Stepwise changes to a minibinder against a sigma24-like subunit

The target is the DNA-directed RNA polymerase specialized sigma subunit, sigma24-like, from Actinomycetes.

Target sequence: MRDEAGFTDFVHDRSTALLRTAVLLVGGDRGHAEDLLQGVLERMYVRWARIEGPPEAYARRALAHAAVNRWRSRRRRPPEQPLRDPDPGGAAPGDGAATVDLRDALVRALLTLPPRQRAVLVLRYLDDLPEDEVARALGCSVGTVKSQASRGLSRLRDRSAHLEISTGGTR

Starting binder sequence: MKEKIFEEKAKEIEKLPPEERKEALKVFEEIHGPDEAFLLRLLVRDKGKELYEILKEIYEKEKKQ

Modelled complex:
């Protein structure tokens, strides 16, 4: 039995993680990401009793599909606001600061990727969606999903290598 | 939470069966917040580890500032 309490529990448990996916998919604009997630959750609410399989996987596929439609509708215009530090204080409470800084740095590095490469890495490795579902959501082949993932990882490795050279050279 | 303790937690969770792993990640998220759970999910998956290590190297080099 799928009821309103079950949907409320799902939203309470998963909405923050889903919002992070949405932010990465739209290129960092929190307002667009919140709109994207709200639309997905509203559609899930209407269909709650009829959703087959795990609702979190359904939500992540719906986010991916909605992000692609949003990009296509905006004529592939990238978000104009890069991710700004949403934590204006800079320092996290207590000793959690190192982990928050690491998370922020990971997000910033992912945002440097071309949008399709970023989406593939996010959906495949952060959200653990199967390759065929990512391909369907992004409107490309599984081969394209694999090649975009490989290119994204390679681009990040190149960035890391250049930081090491620059660090050693400039101090 | 220190990175060393965090990585040790990831190894412990990775050894669990997949269904127990999902529950352990949910409990961890409730205690430590979604930001640390986000990182932990990368570490407990084979392909996620590669991504995590690359991103962590970038973080450590940038932190040098």
């Amino acid at each position: 039995m799928r009821d309103e309490a079950g949907f409320t529990d799902f939203v309470h448990d998963r909405s923050t993680a889903l919002l992070r996916t949405a932010v990465l998919l739209v290129g960092g604009d929190r307002g667009h990401a919140e709109d994207l997630l709200q639309g997905v959750l509203e559609r899930m609410y209407v269909r709650w009793a009829r959703i087959e399989g795990p609702p979190e996987a359904y939500a992540r596929r719906a986010l991916a599909h909605a992000a692609v439609n949003r990009w296509r509708s905006r004529r592939r215009r990238p978000p104009e606001q890069p991710l700004r530090d949403p934590d204006p204080g800079g320092a996290a409470p207590g000793d959690g600061a190192a982990t928050v800084d690491l998370r922020d740095a990971l997000v910033r590095a992912l945002l440097t990727l071309p949008p399709r490469q970023r989406a593939v890495l996010v959906l495949r490795y952060l959200d653990d969606l199967p390759e065929d579902e990512v391909a369907r959501a992004l409107g490309c082949s599984v081969g394209t999903v694999k090649s975009q993932a490989s290119r994204g990882l390679s681009r990040l490795r190149d960035r890391s290598a250049h930081l090491e050279i620059s660090t050693g050279g400039t101090r | 939470m220190k990175e060393k303790i965090f990585e040790e937690k990831a190894k412990e969770i990775e050894k669990l069966p997949p269904e127990e792993r999902k529950e352990a990640l949910k409990v961890f998220e409730e205690i430590h917040g979604p930001d640390e759970a986000f990182l932990l999910r990368l570490l407990v998956r084979d392909k996620g580890k590669e991504l995590y290590e690359i991103l962590k190297e970038i973080y450590e080099k940038e932190k040098k500032q």

All structures and outcomes here are predicted by a model, and none has been measured.

Step 1 changes E to I at position 3, in the binder's first helix, and the design ranks better than the start. The glutamate only grazes target L102, whereas isoleucine rests against both A98 and L102. A nonpolar side chain probably suits this nonpolar patch better than a charge does. This design becomes the parent, the running best on which further changes are made.

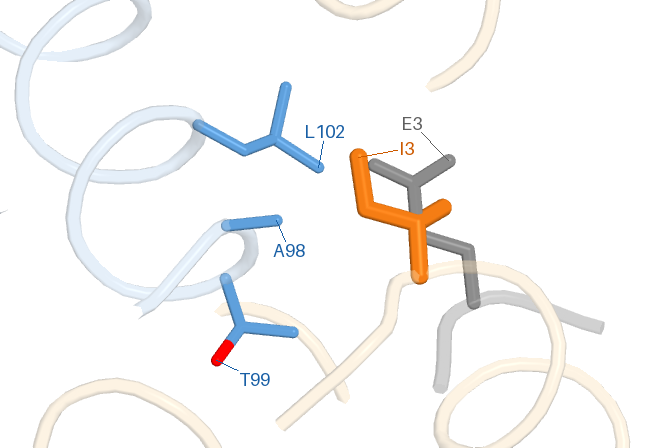
E to I at binder position 3 near target A98, T99 and L102, with the old side chain gray, the new one orange and target residues blue. Each close-up shows one of several predicted models, with close polar atoms joined by dashes; the text follows the consensus of the predictions, so the two can differ.

Step 2 changes F to V at position 38, L to W at 42, I to W at 58 and Q to I at 65, and ranks far worse. In helix 3, valine keeps target L126 but gives up the ring's contacts with L24, R103 and L106. The tryptophans reach further, to target L106 and Y125 from position 42 and to R108 and A109 from 58, while the binder's tail leaves target T167. Lost packing or crowding could be responsible. The parent stays.

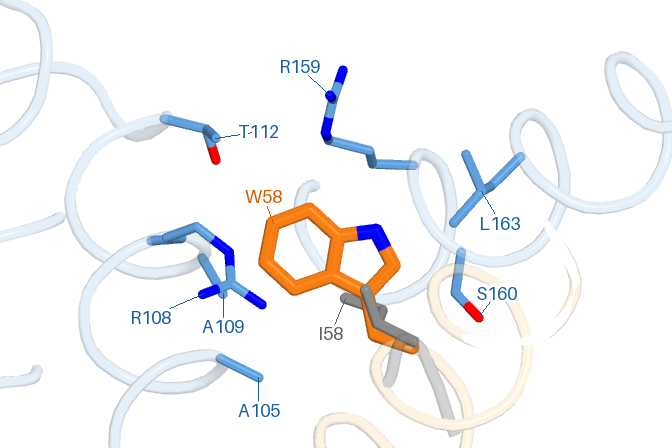
I to W at binder position 58, with target R108, A109, R159, S160 and L163.

Step 3, K to V at position 47, is predicted to impair binding and is dropped. Both residues lie against target Y125 from the loop before helix 4, and valine removes a positive charge beside target R124. That relief ought to help, so the local contacts do not explain the result. Elsewhere, binder Q65 loses target T167.

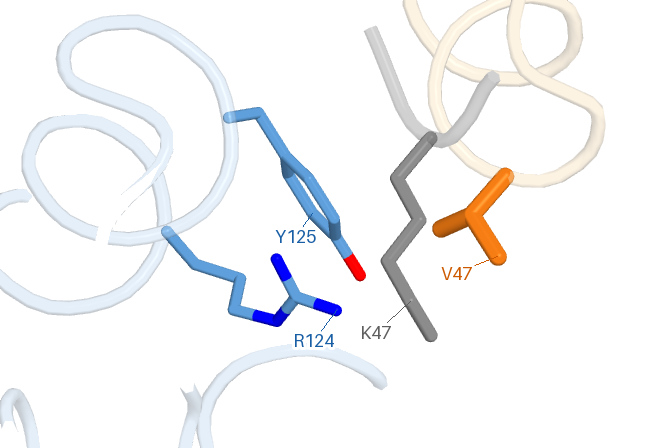
K to V at binder position 47, beside target R124 and Y125.

Step 4 combines L to A at position 39, R to K at 41, L to I at 42 and R to F at 45, and is expected to give a weaker binder. Alanine is too short to retain leucine's packing against target T99, L102 and R103, and phenylalanine cannot keep the salt bridge to target D128. Binder K41 still faces positive charge, and I42 still meets target L126. Either loss may contribute, and the parent is kept.

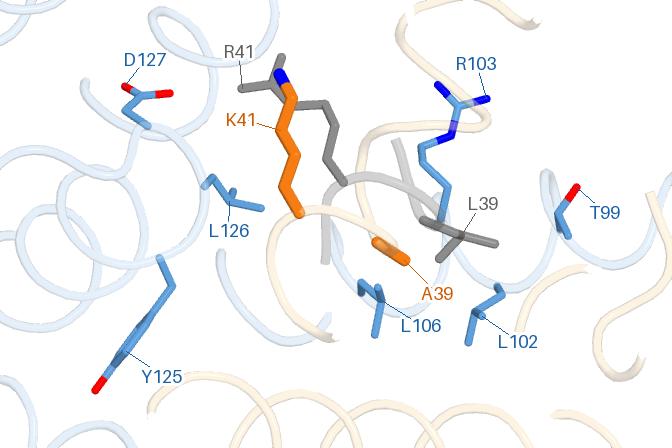
R to K at binder position 41 and L to A at 39, with target L102, R103, L106 and L126.

Step 5 changes K to L at position 2 and E to M at 62, and ranks worse. Methionine stays against target L163 but forfeits the salt bridges to R108 and R159, and binder E57 loses its hydrogen bond to target S160. These losses in helix 4 seem to outweigh new contacts from the binder's N-terminal end to target G96, A97 and T99. Neither change is kept.

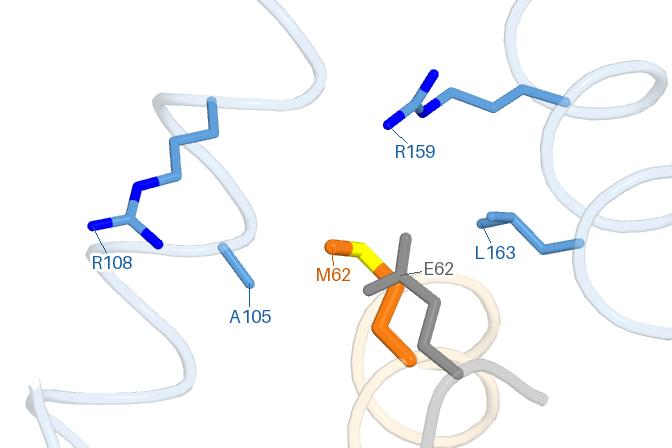
E to M at binder position 62, with target R108, R159 and L163.

Step 6, L to W at position 39 with R to Y at 45, ranks about level with the parent. Tryptophan leaves target T99 and L102 and spreads across R103, L106, V107, L110 and L126. Tyrosine makes no lasting contact, but binder K47 takes over the salt bridge to target D128. Gains and losses may cancel, and the parent stays.

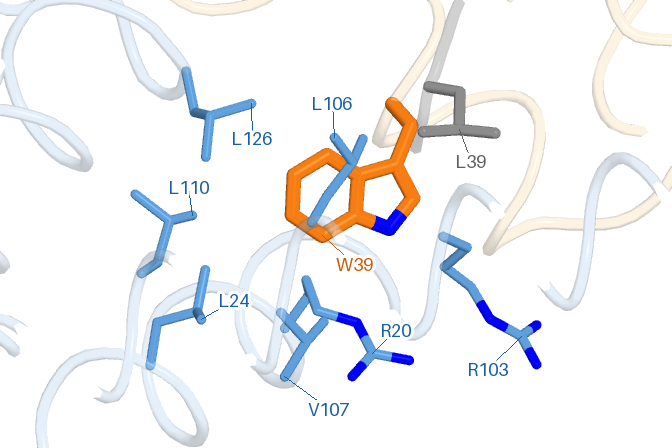
L to W at binder position 39, among target R103, L106, V107, L110 and L126.

Step 7 changes P to E at position 34 and R to N at 45, and is predicted to improve binding. At the start of helix 3, glutamate reaches target A17, where proline had no steady partner. Asparagine replaces the salt bridge to target D128 with a hydrogen bond, so that acid keeps a polar partner. Either change could supply the gain, and both enter the parent.

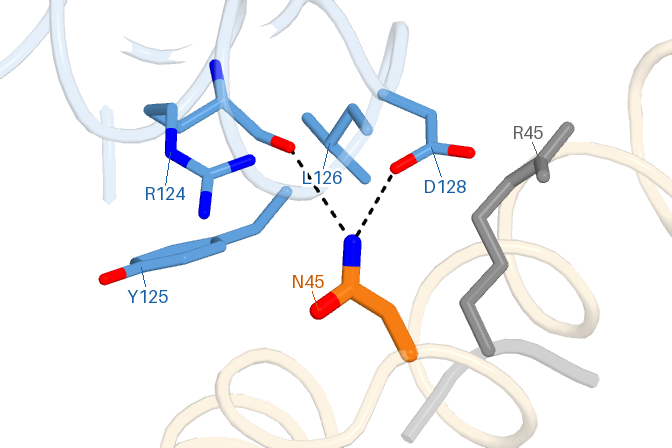
R to N at binder position 45, with target R124, Y125, L126 and D128.

Step 8 pairs E to K at position 29 with L to F at 55, and is predicted to destabilize the complex. The charge reversal in helix 2 turns a salt bridge with target R14 into a meeting of like charges, although lysine bonds to the backbone of target D13. Phenylalanine adds target A109 and L110, while binder L51 loses target L121. Repulsion and added bulk are both plausible causes. The pair is dropped.

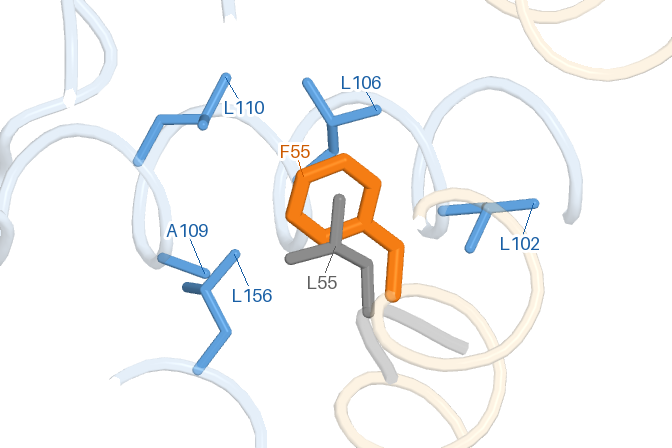
L to F at binder position 55, among target L106, A109, L110 and L156.

Step 9 changes K to R at position 26, E to N at 36, F to M at 38 and G to S at 48, and ranks better. Position 26 stays off the interface, and asparagine preserves the hydrogen bond to target T99. Methionine holds target R20, L106 and L126 while releasing L24, R103 and V107. Serine settles against target Y125, and binder I3 gains a backbone hydrogen bond with target A97. These additions may offset the lost ring contacts. All four changes pass into the parent.

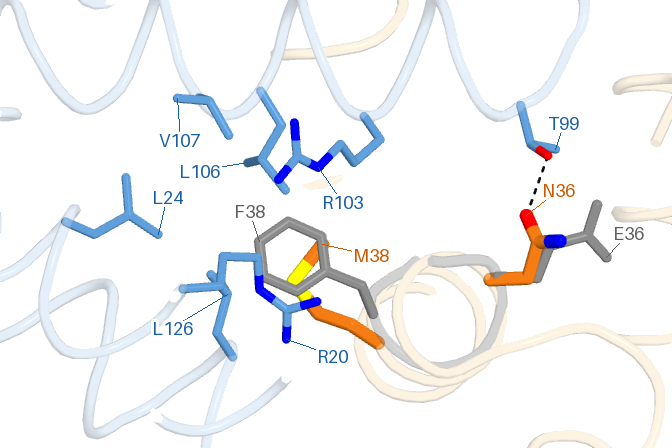
F to M at binder position 38 and E to N at 36, with target R20, T99, L106 and L126.

Step 10, K to D at position 47 with L to A at 55, is expected to make a stronger binder. Aspartate forms a salt bridge with target R124, which lysine only brushed. Alanine still meets target L106, and binder L51 now reaches it too, though binder I3 loses target A97 and T99. The new charge pair is a likely contributor, but it is not tested alone. This becomes the parent.

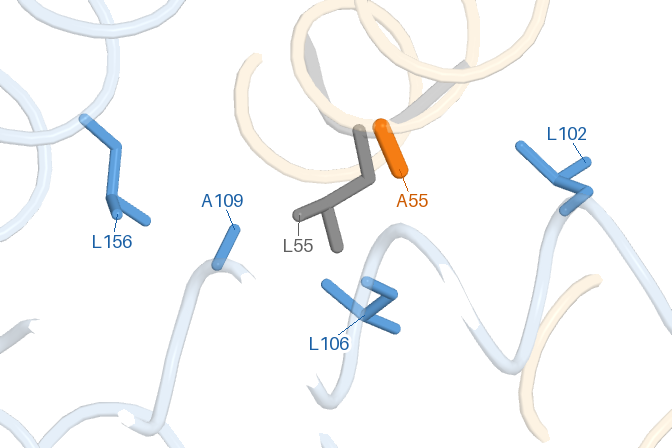
L to A at binder position 55, with target L102, L106, A109 and L156.

Step 11 changes K to H at position 2, D to P at 35, I to Y at 54 and E to K at 62, and by the model the design is less likely to bind. Proline removes the salt bridges to target R20 and R103, and lysine puts a positive charge beside target R108. Tyrosine shifts from target R157 toward A109 and S160, and binder I58 loses target S160 and L163. Histidine's new contact with target D95 apparently cannot compensate. The parent stands.

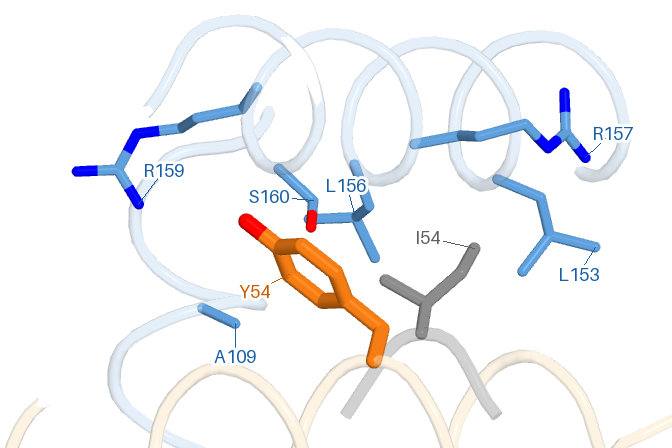
I to Y at binder position 54, with target A109, L156, R157 and S160.

Step 12 changes L to Y at position 51 and E to D at 57, leaving predicted binding about the same. Tyrosine keeps target Y125 and L153 and trades L106 for L121 and L156. The shorter acid still hydrogen bonds to target S160. Both helix 4 positions appear to keep their roles, and the parent is unchanged.

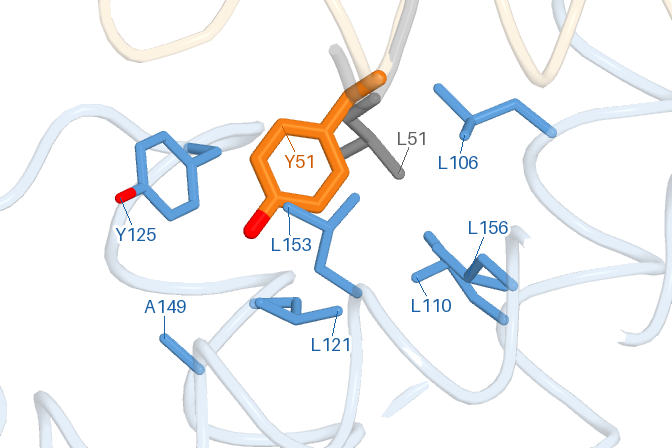
L to Y at binder position 51, among target L106, L121, Y125, L153 and L156.

Step 13, R to L at position 41 with Y to Q at 52, ranks far worse and is discarded. In the parent, arginine hydrogen bonds to the backbone of target L126, despite lying near target R20, and tyrosine covers target L102. The model cannot place the variant reliably, so its contacts are unknown. Leucine's side chain cannot make that bond and glutamine offers less nonpolar surface, and either might matter.

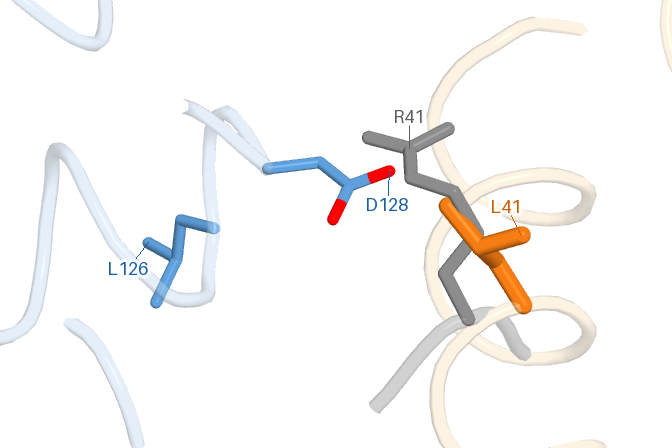
R to L at binder position 41, overlaid on the parent's pose, with target L126 and D128.

Step 14 changes N to V at position 36 and E to H at 62, and is predicted to impair binding. Valine touches target T99 without the hydrogen bond, and histidine hardly reaches target R108, where glutamate made a salt bridge. The lost polar interactions probably account for the decline. The parent stays.

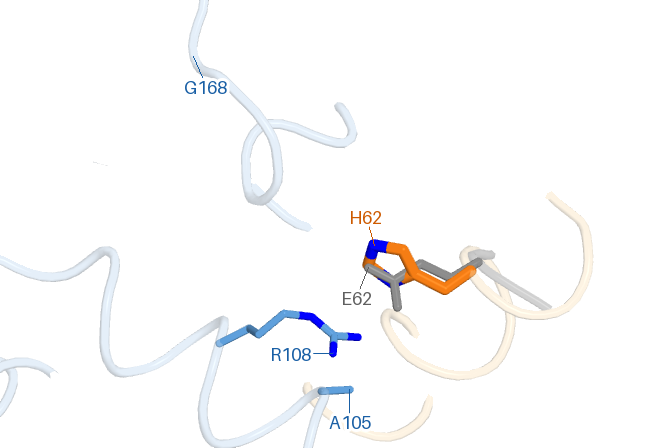
E to H at binder position 62, with target A105, R108 and G168.

Step 15 changes E to W at position 50 and I to Y at 54, and a weaker binder is expected. Tryptophan lies against target R157 but no longer pairs with its charge. Tyrosine again reaches target A109 and S160, while binder I58 loses target S160 and L163 and binder K61 loses its bond to the S160 backbone. The echo of step 11 suggests that the ring displaces its neighbors along helix 4. Neither change is kept.

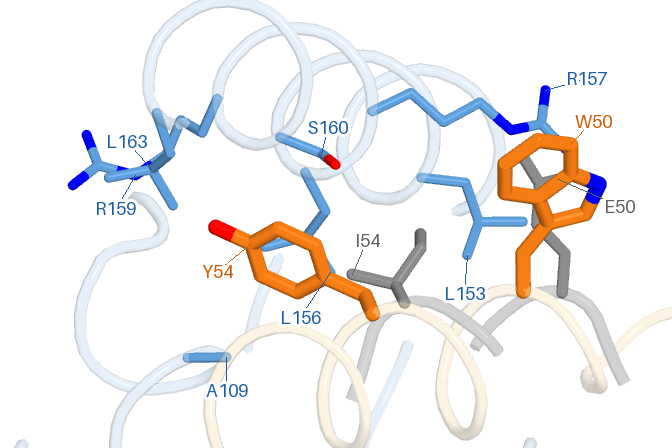
I to Y at binder position 54 and E to W at 50, with target A109, L156, R157 and S160.

Step 16, E to Q at position 34 with I to T at 58, makes little difference to the ranking. Glutamine gives up the salt bridge that the parent now makes to target R20, but keeps A17 and adds R14. Threonine retains target L163 and exchanges S160 for A105. The trades look roughly even, and the parent is retained.

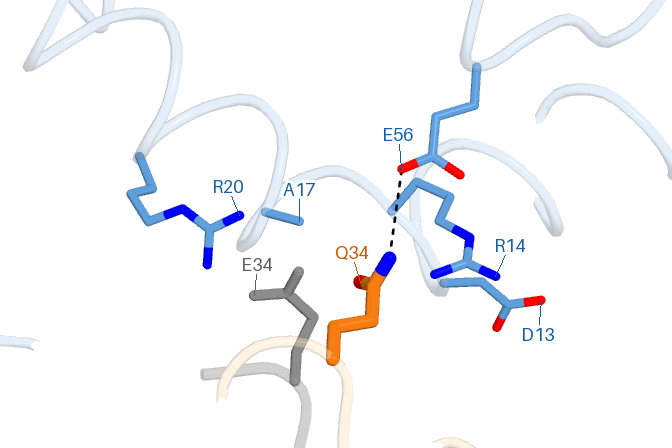
E to Q at binder position 34, with target R14, A17 and R20.

Step 17 changes L to A at position 40 and L to M at 42, and is predicted to stabilize the complex. Position 40 has no lasting target contact in either form. Methionine keeps target L126 and moves from Y125 to L106, while binder M38 releases L106 and binder L39 releases target R103. A flexible chain may fit this patch more easily, but the contacts do not clearly explain the gain. Both changes are carried forward.

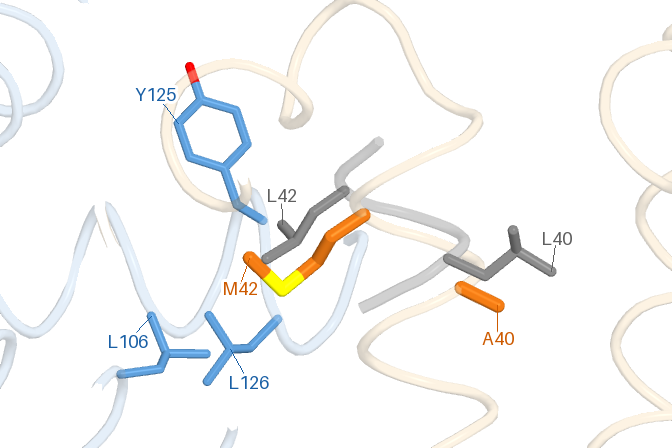
L to M at binder position 42 and L to A at 40, with target L106, Y125 and L126.

Step 18, L to V at position 39 with K to Q at 63, ranks far worse and is not adopted. Valine touches target L102 just as leucine does, and position 63 stays off the interface, so the contacts leave the large drop unexplained. Valine is shorter and less favorable in a helix, which could unsettle helix 3.

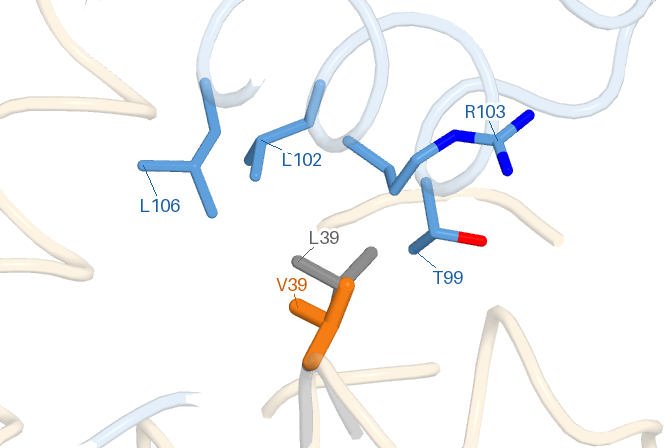
L to V at binder position 39, with target T99, L102, R103 and L106.

The best design is the one from step 17, which also carries the changes from steps 1, 7, 9 and 10. It ranks far better than the start, and its interface is predicted with confidence.

Final binder sequence: MKIKIFEEKAKEIEKLPPEERKEALRVFEEIHGEDNAMLARMLVNDDSKELYEIAKEIYEKEKKQ

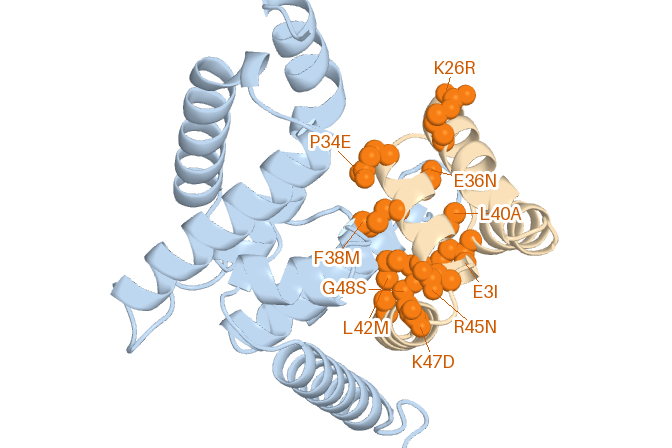
The whole final complex, with the target pale blue, the binder pale orange and side chains that differ from the start as orange spheres.

The predictions favor a nonpolar core on binder helices 3 and 4, where M38, L39, M42, L51, Y52, A55 and Y59 cover target L102, L106, Y125 and L126. Binder I54 and I58 extend it to target L156 and L163. Isoleucine at position 3, against target A98 and L102, is the only gain traced to a single change. More bulk is not reliably better, since the preferred designs have flexible methionines at 38 and 42 and alanine at 55.

Around that core, the predictions favor binder acids facing target arginines: E29 with R14, D35 with R20 and R103, D47 with R124, E50 with R157, and E62 with R108. The charge at binder position 34 seems more dispensable. Hydrogen bonds run from binder N36 to target T99, from binder R41 to the target L126 backbone, and from binder E57 and K61 to target S160.

The model disfavors valine at 47. It also disfavors designs that remove the acids at 29, 35, 50 or 62, put valine at 38, shorten L39, place large rings at 54, 55 or 58, or replace R41 and Y52 together. These latter cautions come from combined changes, so the share of each position remains an inference.